# Fitting a minibinder to an X8 domain

How can a small helical protein grip a surface where greasy side chains lie among polar groups and exposed backbone? Covering the former helps exclude water, but burying the latter without hydrogen-bond partners carries a cost. That is the problem at this site on an X8 domain-containing protein from Mesangiospermae.

Target sequence: MANAWICLCFLIFFYISSERNFIKVNAEMKTWCVAKPSSDQATLLDNINYACSHVDCHVLSSGCPCFTPGNLINHASVAMNLYYQANGRNYWNCNFKNSGLIVITNPSYGNCYYAYT

Starting binder: QQQEFAEKDQAALRKMMKEAKAKKAEVEANMSGGSEEDEEELEELEAEIEFLQNYQKALEEYLQQQAQQ

A model of the two together, with the target as the first chain:
């Protein structure tokens, strides 16, 4: 007769509890995509061009913190990570013809903050 | 396969770090006049060393996680 209120309270309770547990489990692993240091120059340049054709790479512009250092490993890593983050951090979005490496430690340095989204 | 790959990448990082530190020391030793070009090169090298240090830490922690599985 008044069981509808009891059922609603249980549903709200289970819903709230499920949300907390889901958030707790998923919040423990942040990942980034970086370029393998052993990658050759042609691969790194291809990776930059591919990633930046799909995402905004303005953070790699001259005068921005991620422009320095000007080496290809850094520039490719920043671009590849932007692509990886924009596409949901799926492992295949960091493959880049086997030149990508998924890391669990924030690779940011100085004022260059690698995206996490 | 992943172990062989990681050793190659670690060696590449060590070489880059050694070269950047050596070049930084050379620039500092020759920097008596404080030219704008020397200051820009030093800033570039300092950023490269910081980038490589953090990258090396990230790779080492990844490898430690893999060894625990």
């Amino acid at each position: 007769m008044a069981n509808a209120w009891i059922c609603l309270c249980f549903l709200i309770f289970f819903y709230i509890s499920s949300e907390r547990n889901f958030i707790k489990v998923n919040a423990e692993m942040k990942t980034w995509c970086v370029a393998k240091p052993s990658s050759d120059q042609a691969t790194l340049l291809d990776n930059i061009n591919y990633a930046c054709s799909h995402v905004d790479c303005h953070v790699l512009s001259s005068g921005c913190p991620c422009f320095t250092p000007g080496n290809l490993i850094n520039h490719a890593s920043v671009a590849m990570n932007l692509y990886y983050q924009a596409n949901g951090r799926n492992y295949w979005n960091c493959n880049f013809k086997n030149s990508g490496l998924i890391v669990i430690t924030n690779p940011s340095y100085g004022n260059c903050y690698y995206a996490y989204t | 396969q992943q172990q062989e790959f990681a050793e190659k990448d670690q060696a590449a990082l060590r070489k880059m770090m050694k070269e950047a530190k050596a070049k930084k020391a050379e620039v500092e030793a020759n920097m008596s006049g404080g030219s704008e070009e020397d200051e820009e090169e030093l800033e570039e090298l300092e950023a490269e060393i910081e980038f490589l240090q953090n990258y090396q830490k990230a790779l080492e922690e990844y490898l430690q996680q893999q060894a625990q599985q």

All structures and binding verdicts here come from computation, not experiment. Each mutant is built on and compared with the reference, the best design so far, which is initially the starting binder. Swaps are always in the binder.

## Tryptophan in place of Phe51

Phe51, in the binder's second helix, rests against target Pro69, Ile73, Asn74 and Tyr109. What does tryptophan here do to predicted affinity?

Result: Nothing meaningful; the reference stays. Tryptophan keeps those partners, reaches target Asn71 and hydrogen-bonds to Asn74, while binder Glu61 loses target Thr105. A larger ring apparently fits without adding much.

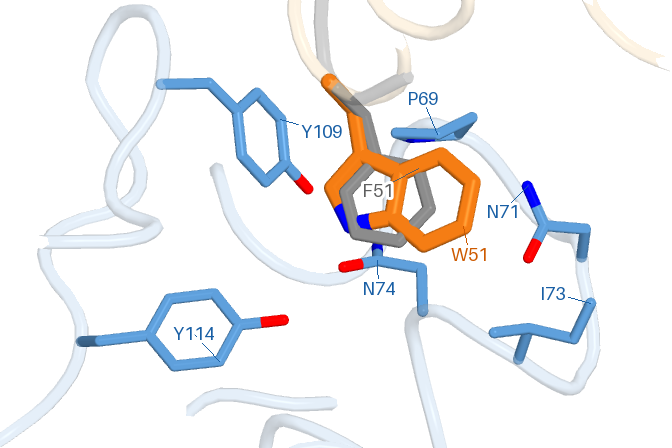
Tryptophan in place of Phe51 near target Pro69, Ile73, Asn74 and Tyr109, with the old side chain gray, the new one orange and target residues blue. Each close-up shows one of several predicted models, with close polar atoms joined by dashes; the description keeps to bonds found in a majority of the models.

## Histidine in place of Tyr55

Tyr55, a helical turn along, touches target Val34 and Pro37 and hydrogen-bonds to the backbone of Ala35. Is histidine likely to make the binder stickier?

Result: No, likely less sticky, so it is dropped. The mutant cannot be placed reliably on the target. A polar ring may suit this greasy patch poorly.

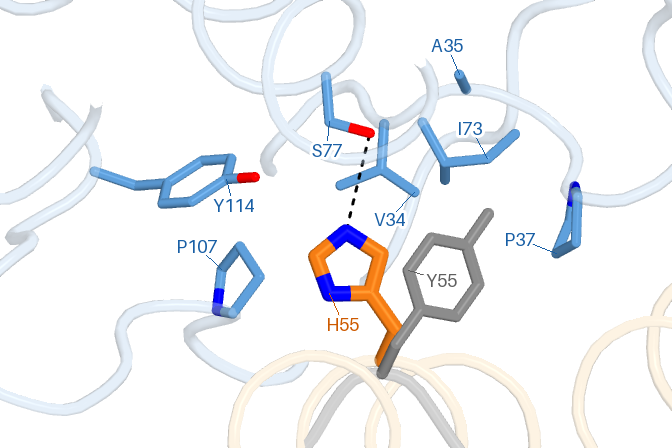
Histidine in place of Tyr55, with target Val34, Ala35 and Pro37.

## Tyrosine in place of Phe5, methionine in place of Leu59

Phe5, in the first helix, grazes target Lys36; Leu59, in the second, grazes target Leu101. Does this pair push predicted affinity up or down?

Result: Neither direction, it seems, and neither swap is kept. Tyrosine lies against Lys36 and hydrogen-bonds to the backbone of target Asn98, methionine meets target Pro37 and Leu101, and binder Tyr55 reaches target Ile73. Extra contacts need not bring a gain.

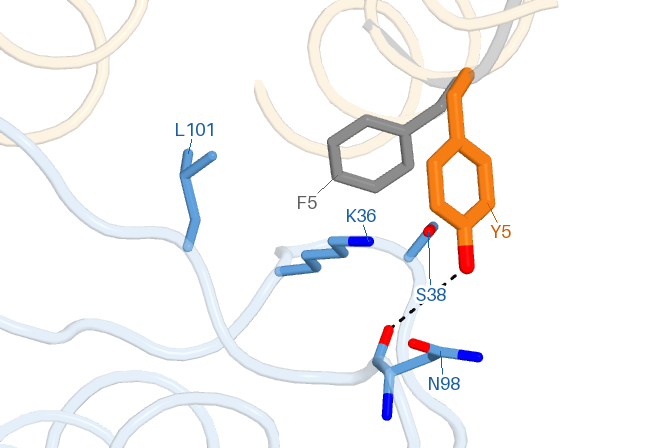
Tyrosine in place of Phe5, with target Lys36 and Asn98.

## Tyrosine in place of Glu48

Glu48, in the second helix, leans on target Pro69. Does tyrosine strengthen or weaken the modelled complex?

Result: It weakens it and is discarded. No trustworthy binding arrangement emerges, so contacts cannot explain the loss. Perhaps the ring is too bulky here.

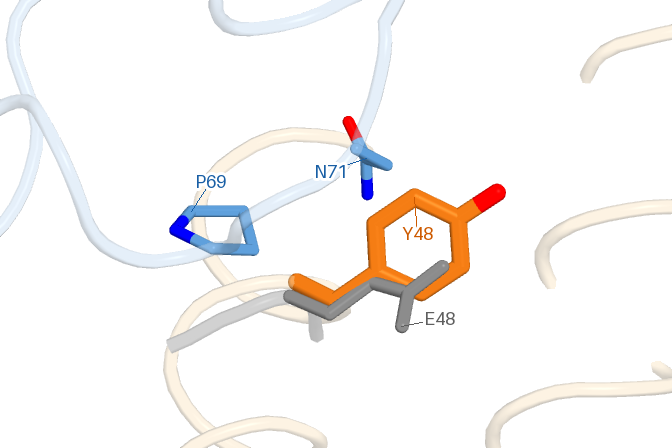
Tyrosine in place of Glu48, with target Pro69 and Asn71.

## Tyrosine in place of Glu44

A turn earlier, Glu44 touches target Pro69 and hydrogen-bonds to the backbone of Gly70. What does tyrosine do to expected affinity?

Result: Affinity is predicted to hold steady, and the reference stands. Tyrosine preserves both interactions. Binder Met16 and Tyr55 pick up target Pro37 and Ile73 respectively, while binder Ala47 loses target Thr68. The charge at position 44 seems dispensable.

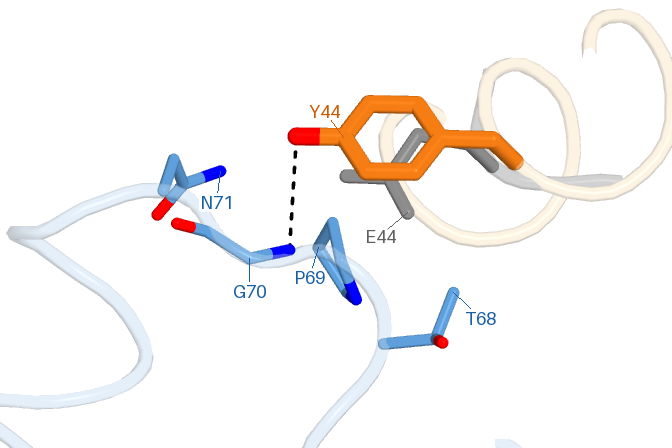
Tyrosine in place of Glu44, with target Pro69 and Gly70.

## Glycine in place of Phe5, lysine in place of Glu43

Phe5 only brushes target Lys36, as Glu43 in the second helix does target Thr68. Are these swaps likely to make the binder stickier?

Result: No, likely unchanged; both are set aside. Neither new residue stays in touch with the target, suggesting that the original glancing contacts contribute little.

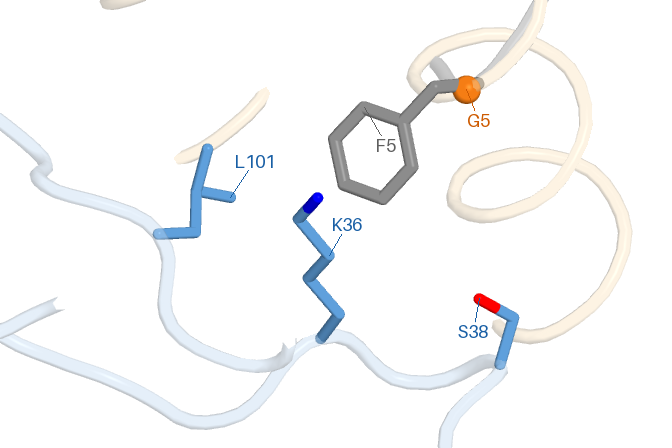
Glycine in place of Phe5, with target Lys36, Ser38 and Leu101.

## Leucine in place of Ala47

Ala47, in the second helix, sits against target Thr68. Does leucine move predicted affinity up or down?

Result: Neither, it seems, so alanine remains. Leucine still meets just Thr68. Binder Glu44 shifts onto that threonine, giving up target Pro69 and its bond to Gly70. The added bulk appears merely to rearrange contacts.

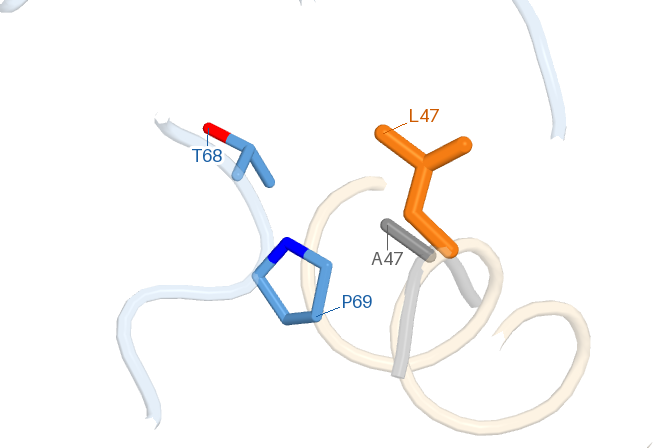
Leucine in place of Ala47, with target Thr68 and Pro69.

## Valine in place of Ala58

Ala58, further along the second helix, touches target Val103. Does valine strengthen or weaken the predicted complex?

Result: It strengthens it, and this mutant becomes the reference. Valine spans target Val103, Thr105 and Pro107. Binder Asn54 gains a hydrogen bond to the Pro107 backbone, and binder Tyr55 reaches target Ile73 and bonds to Ser77, although binder Ala47 loses target Thr68. The additional methyl groups probably fill a nonpolar hollow and settle the helix.

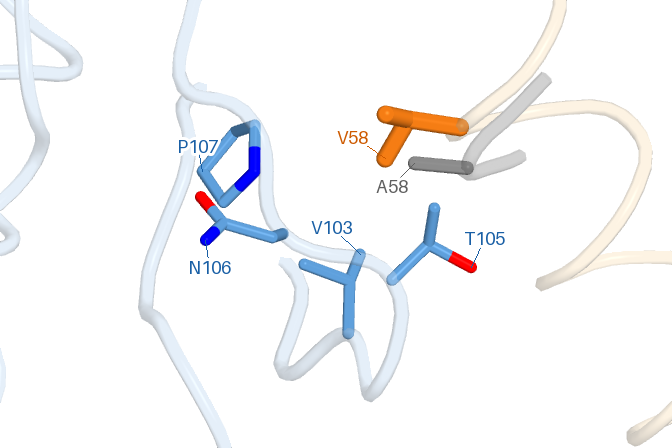
Valine in place of Ala58, with target Val103, Thr105 and Pro107.

## Isoleucine in place of Tyr55

Tyr55 now touches target Val34, Pro37 and Ile73 and hydrogen-bonds to Ala35 and Ser77. What does isoleucine do to computed affinity?

Result: Nothing meaningful, and tyrosine stays. Isoleucine merely skims Pro37; binder Glu48 gains a bond to target Asn71, and binder Tyr62 loses target Val103. The contacts do not explain this tolerance, though the contrast with histidine hints that hydrophobic character matters.

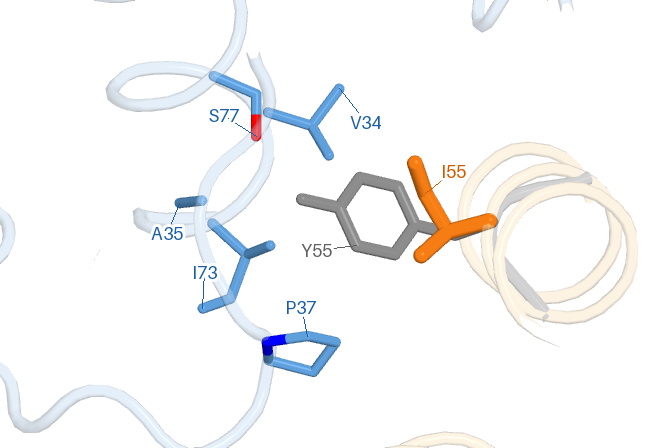
Isoleucine in place of Tyr55, with target Val34, Pro37 and Ile73.

## Lysine in place of Phe51

Phe51 still nestles among target Pro69, Ile73, Asn74 and Tyr109. Is lysine likely to make the binder stickier?

Result: No, likely far less sticky, and it is rejected. Lysine retains Pro69 and Tyr109 and hydrogen-bonds to target Tyr114, but loses Ile73 and Asn74. Binder Tyr62 also leaves target Val103. A thin, charged chain presumably cannot replace the broad face that phenylalanine or tryptophan offers.

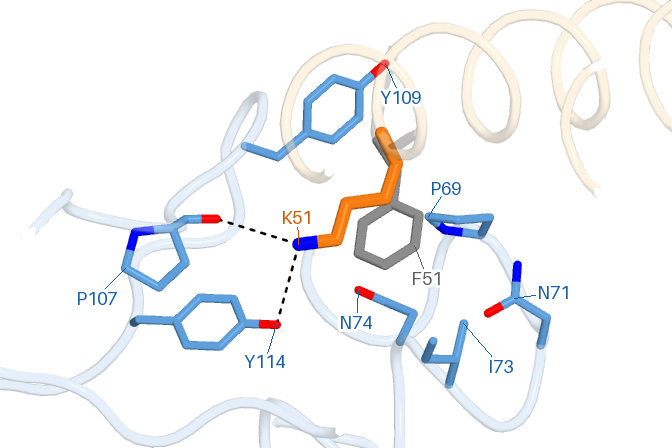
Lysine in place of Phe51, with target Pro69, Ile73, Tyr109 and Tyr114.

## Serine in place of Val58

Val58 fits against target Val103, Thr105 and Pro107. Does serine push expected affinity up or down?

Result: Down, by a wide margin, so valine stays. Serine keeps Val103 and bonds to the Thr105 backbone but loses its snug fit with Thr105 and Pro107. Binder Tyr55 loses its bond to target Ser77, and binder Tyr62 slips off Val103. One hydrogen bond seems poor payment for nonpolar filling.

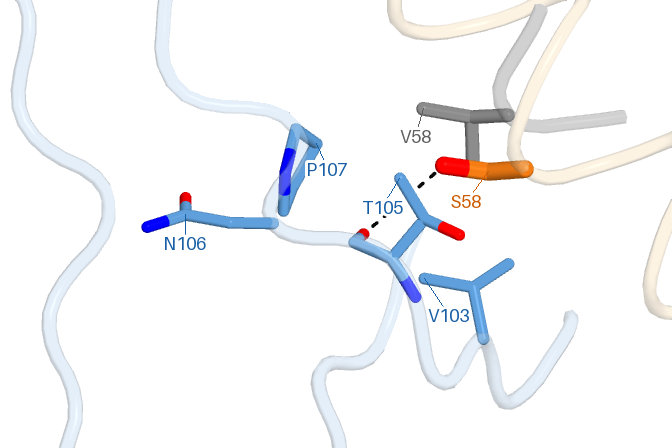
Serine in place of Val58, with target Val103, Thr105 and Pro107.

## Glutamate in place of Phe5, proline in place of Gly33

Phe5 now lies against target Lys36, while Gly33, in the loop between the binder's helices, has no lasting target contact. Do these swaps strengthen or weaken the modelled complex?

Result: They strengthen it, and both enter the reference. Glutamate forms a salt bridge with Lys36; proline makes no stable contact. Charge pairing may help, as may a stiffer loop, but neither swap is tested alone.

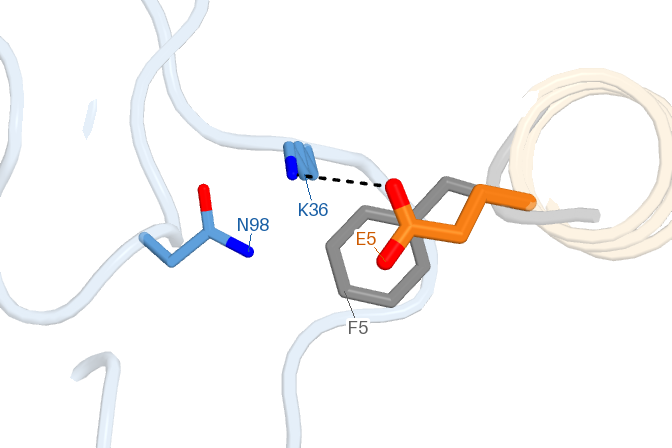
Glutamate in place of Phe5, with target Lys36 and Asn98.

## Glutamate in place of Lys15

Lys15, in the first helix, does not consistently touch the target. What does reversing its charge do to predicted affinity?

Result: Nothing meaningful; lysine is retained. Glutamate also stays clear, although binder Glu5 settles against target Lys36. The position is probably too remote for its charge to matter.

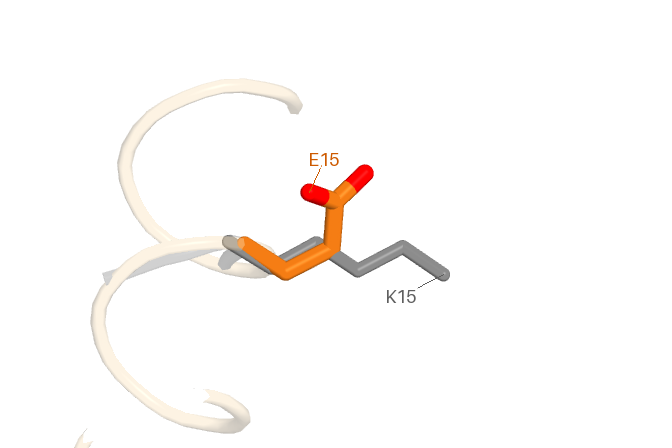
Glutamate in place of Lys15, with no target residue near enough to draw.

## Phenylalanine in place of Leu59

Leu59 makes only slight contact with target Leu101. Is phenylalanine likely to make the binder stickier?

Result: No, likely unchanged, and the reference stands. Like methionine, it reaches target Pro37 and Leu101, while binder Asp9 loses its contact with target Lys36. This spot seems to accept several hydrophobic shapes without preference.

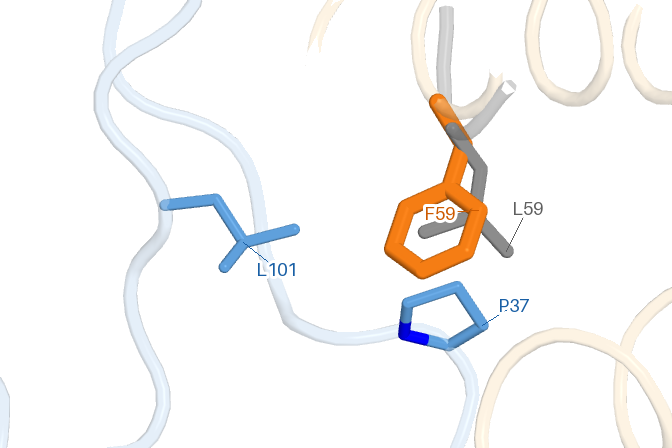
Phenylalanine in place of Leu59, with target Pro37 and Leu101.

## Isoleucine in place of Ala47

In this reference, Ala47 just grazes target Thr68 and Pro69. Does isoleucine send computed affinity up or down?

Result: Up, making this mutant the reference. Isoleucine bridges target Thr68 and Tyr109. Binder Met16 gains target Asn71, binder Glu44 trades its bond to target Gly70 for contact with Thr68, and binder Asn54 loses contact with Tyr109. Branching near the backbone may reach Tyr109 where leucine does not, though leucine is tested on an earlier reference.

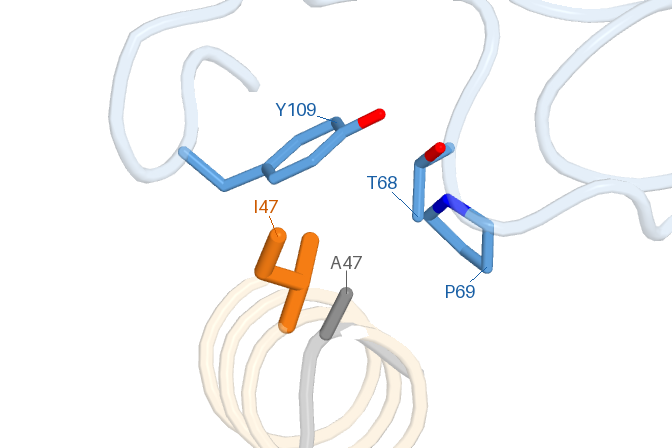
Isoleucine in place of Ala47, with target Thr68, Pro69 and Tyr109.

## Isoleucine in place of Ala12

Ala12, in the first helix, rests on target Pro37. Does isoleucine strengthen or weaken the predicted complex?

Result: It does neither and is not adopted. Isoleucine adds target Ser38, as does binder Lys8, and binder Leu59 meets Pro37, but binder Asp9 loses target Lys36. Alanine apparently covers enough already.

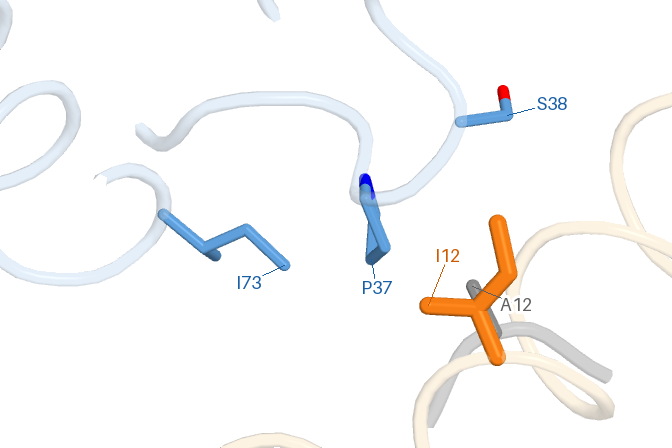
Isoleucine in place of Ala12, with target Pro37 and Ser38.

## Aspartate in place of Glu44

Glu44 now leans on target Thr68. What does the shorter acid do to expected affinity?

Result: Nothing meaningful, so glutamate stays. Aspartate keeps the same contact. Together with tyrosine, this suggests an undemanding position.

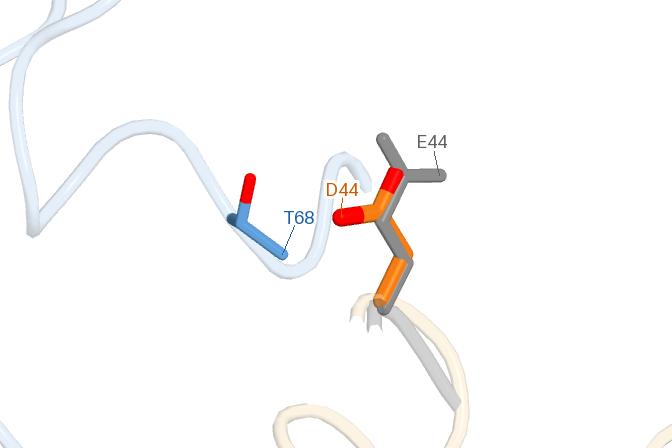
Aspartate in place of Glu44, with target Thr68.

## Phenylalanine in place of Tyr55

Tyr55 lies against target Val34, Pro37 and Ile73, hydrogen-bonding to Ala35 and Ser77. Is removing its hydroxyl likely to make the binder stickier?

Result: No, likely unchanged; the reference stays. Phenylalanine keeps the nonpolar contacts and loses both bonds, which therefore seem to add little overall. As with isoleucine, a hydrophobic side chain appears sufficient.

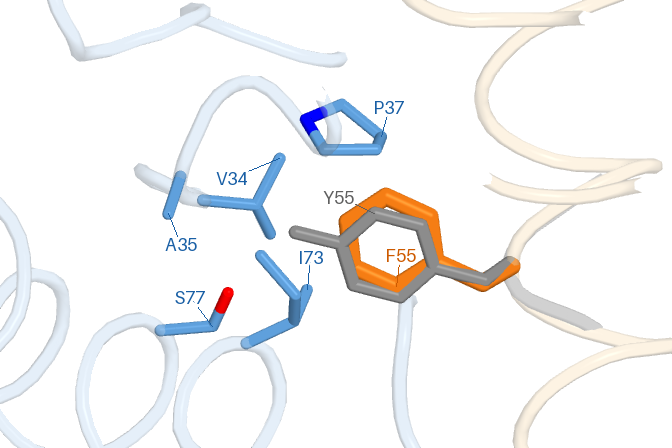
Phenylalanine in place of Tyr55, with target Val34, Ala35, Pro37, Ile73 and Ser77.

## The final design

The best design carries Glu5, Pro33, Ile47 and Val58. It is predicted to bind far better than the start, with a confidently modelled interface.

Final binder: QQQEEAEKDQAALRKMMKEAKAKKAEVEANMSPGSEEDEEELEELEIEIEFLQNYQKVLEEYLQQQAQQ

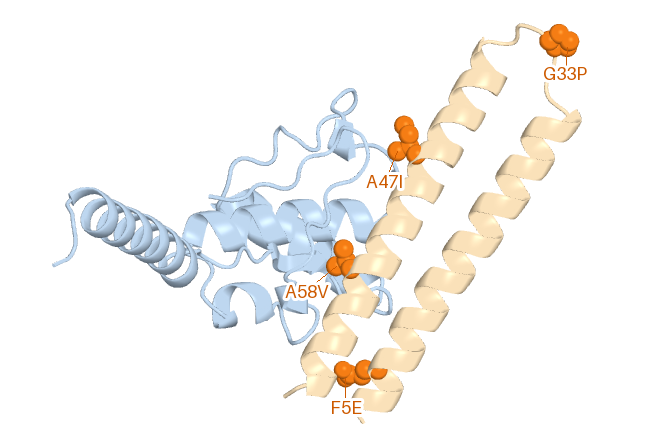
The whole final complex, with the target pale blue, the binder pale orange and side chains that differ from the start as orange spheres.

## What this target wants

The predictions favor a hydrophobic stripe along the binder's second helix: isoleucine at 47 against target Thr68 and Tyr109, an aromatic ring at 51 among target Pro69, Ile73, Asn74 and Tyr109, a hydrophobic residue at 55 near target Pro37, and valine at 58 against target Val103, Thr105 and Pro107.

Polar contacts flank that stripe in the model. Binder Asp9, Glu50 and Asn54 hydrogen-bond to the target's backbone, though none is varied. Glutamate at 5, pairing with target Lys36, is favored together with proline at 33.

The swaps tried at binder positions 12, 15, 44 and 59 make little predicted difference. The predictions argue against tyrosine at 48, histidine at 55 and, most strongly, lysine at 51 or serine at 58, where nonpolar contact is traded for a hydrogen bond.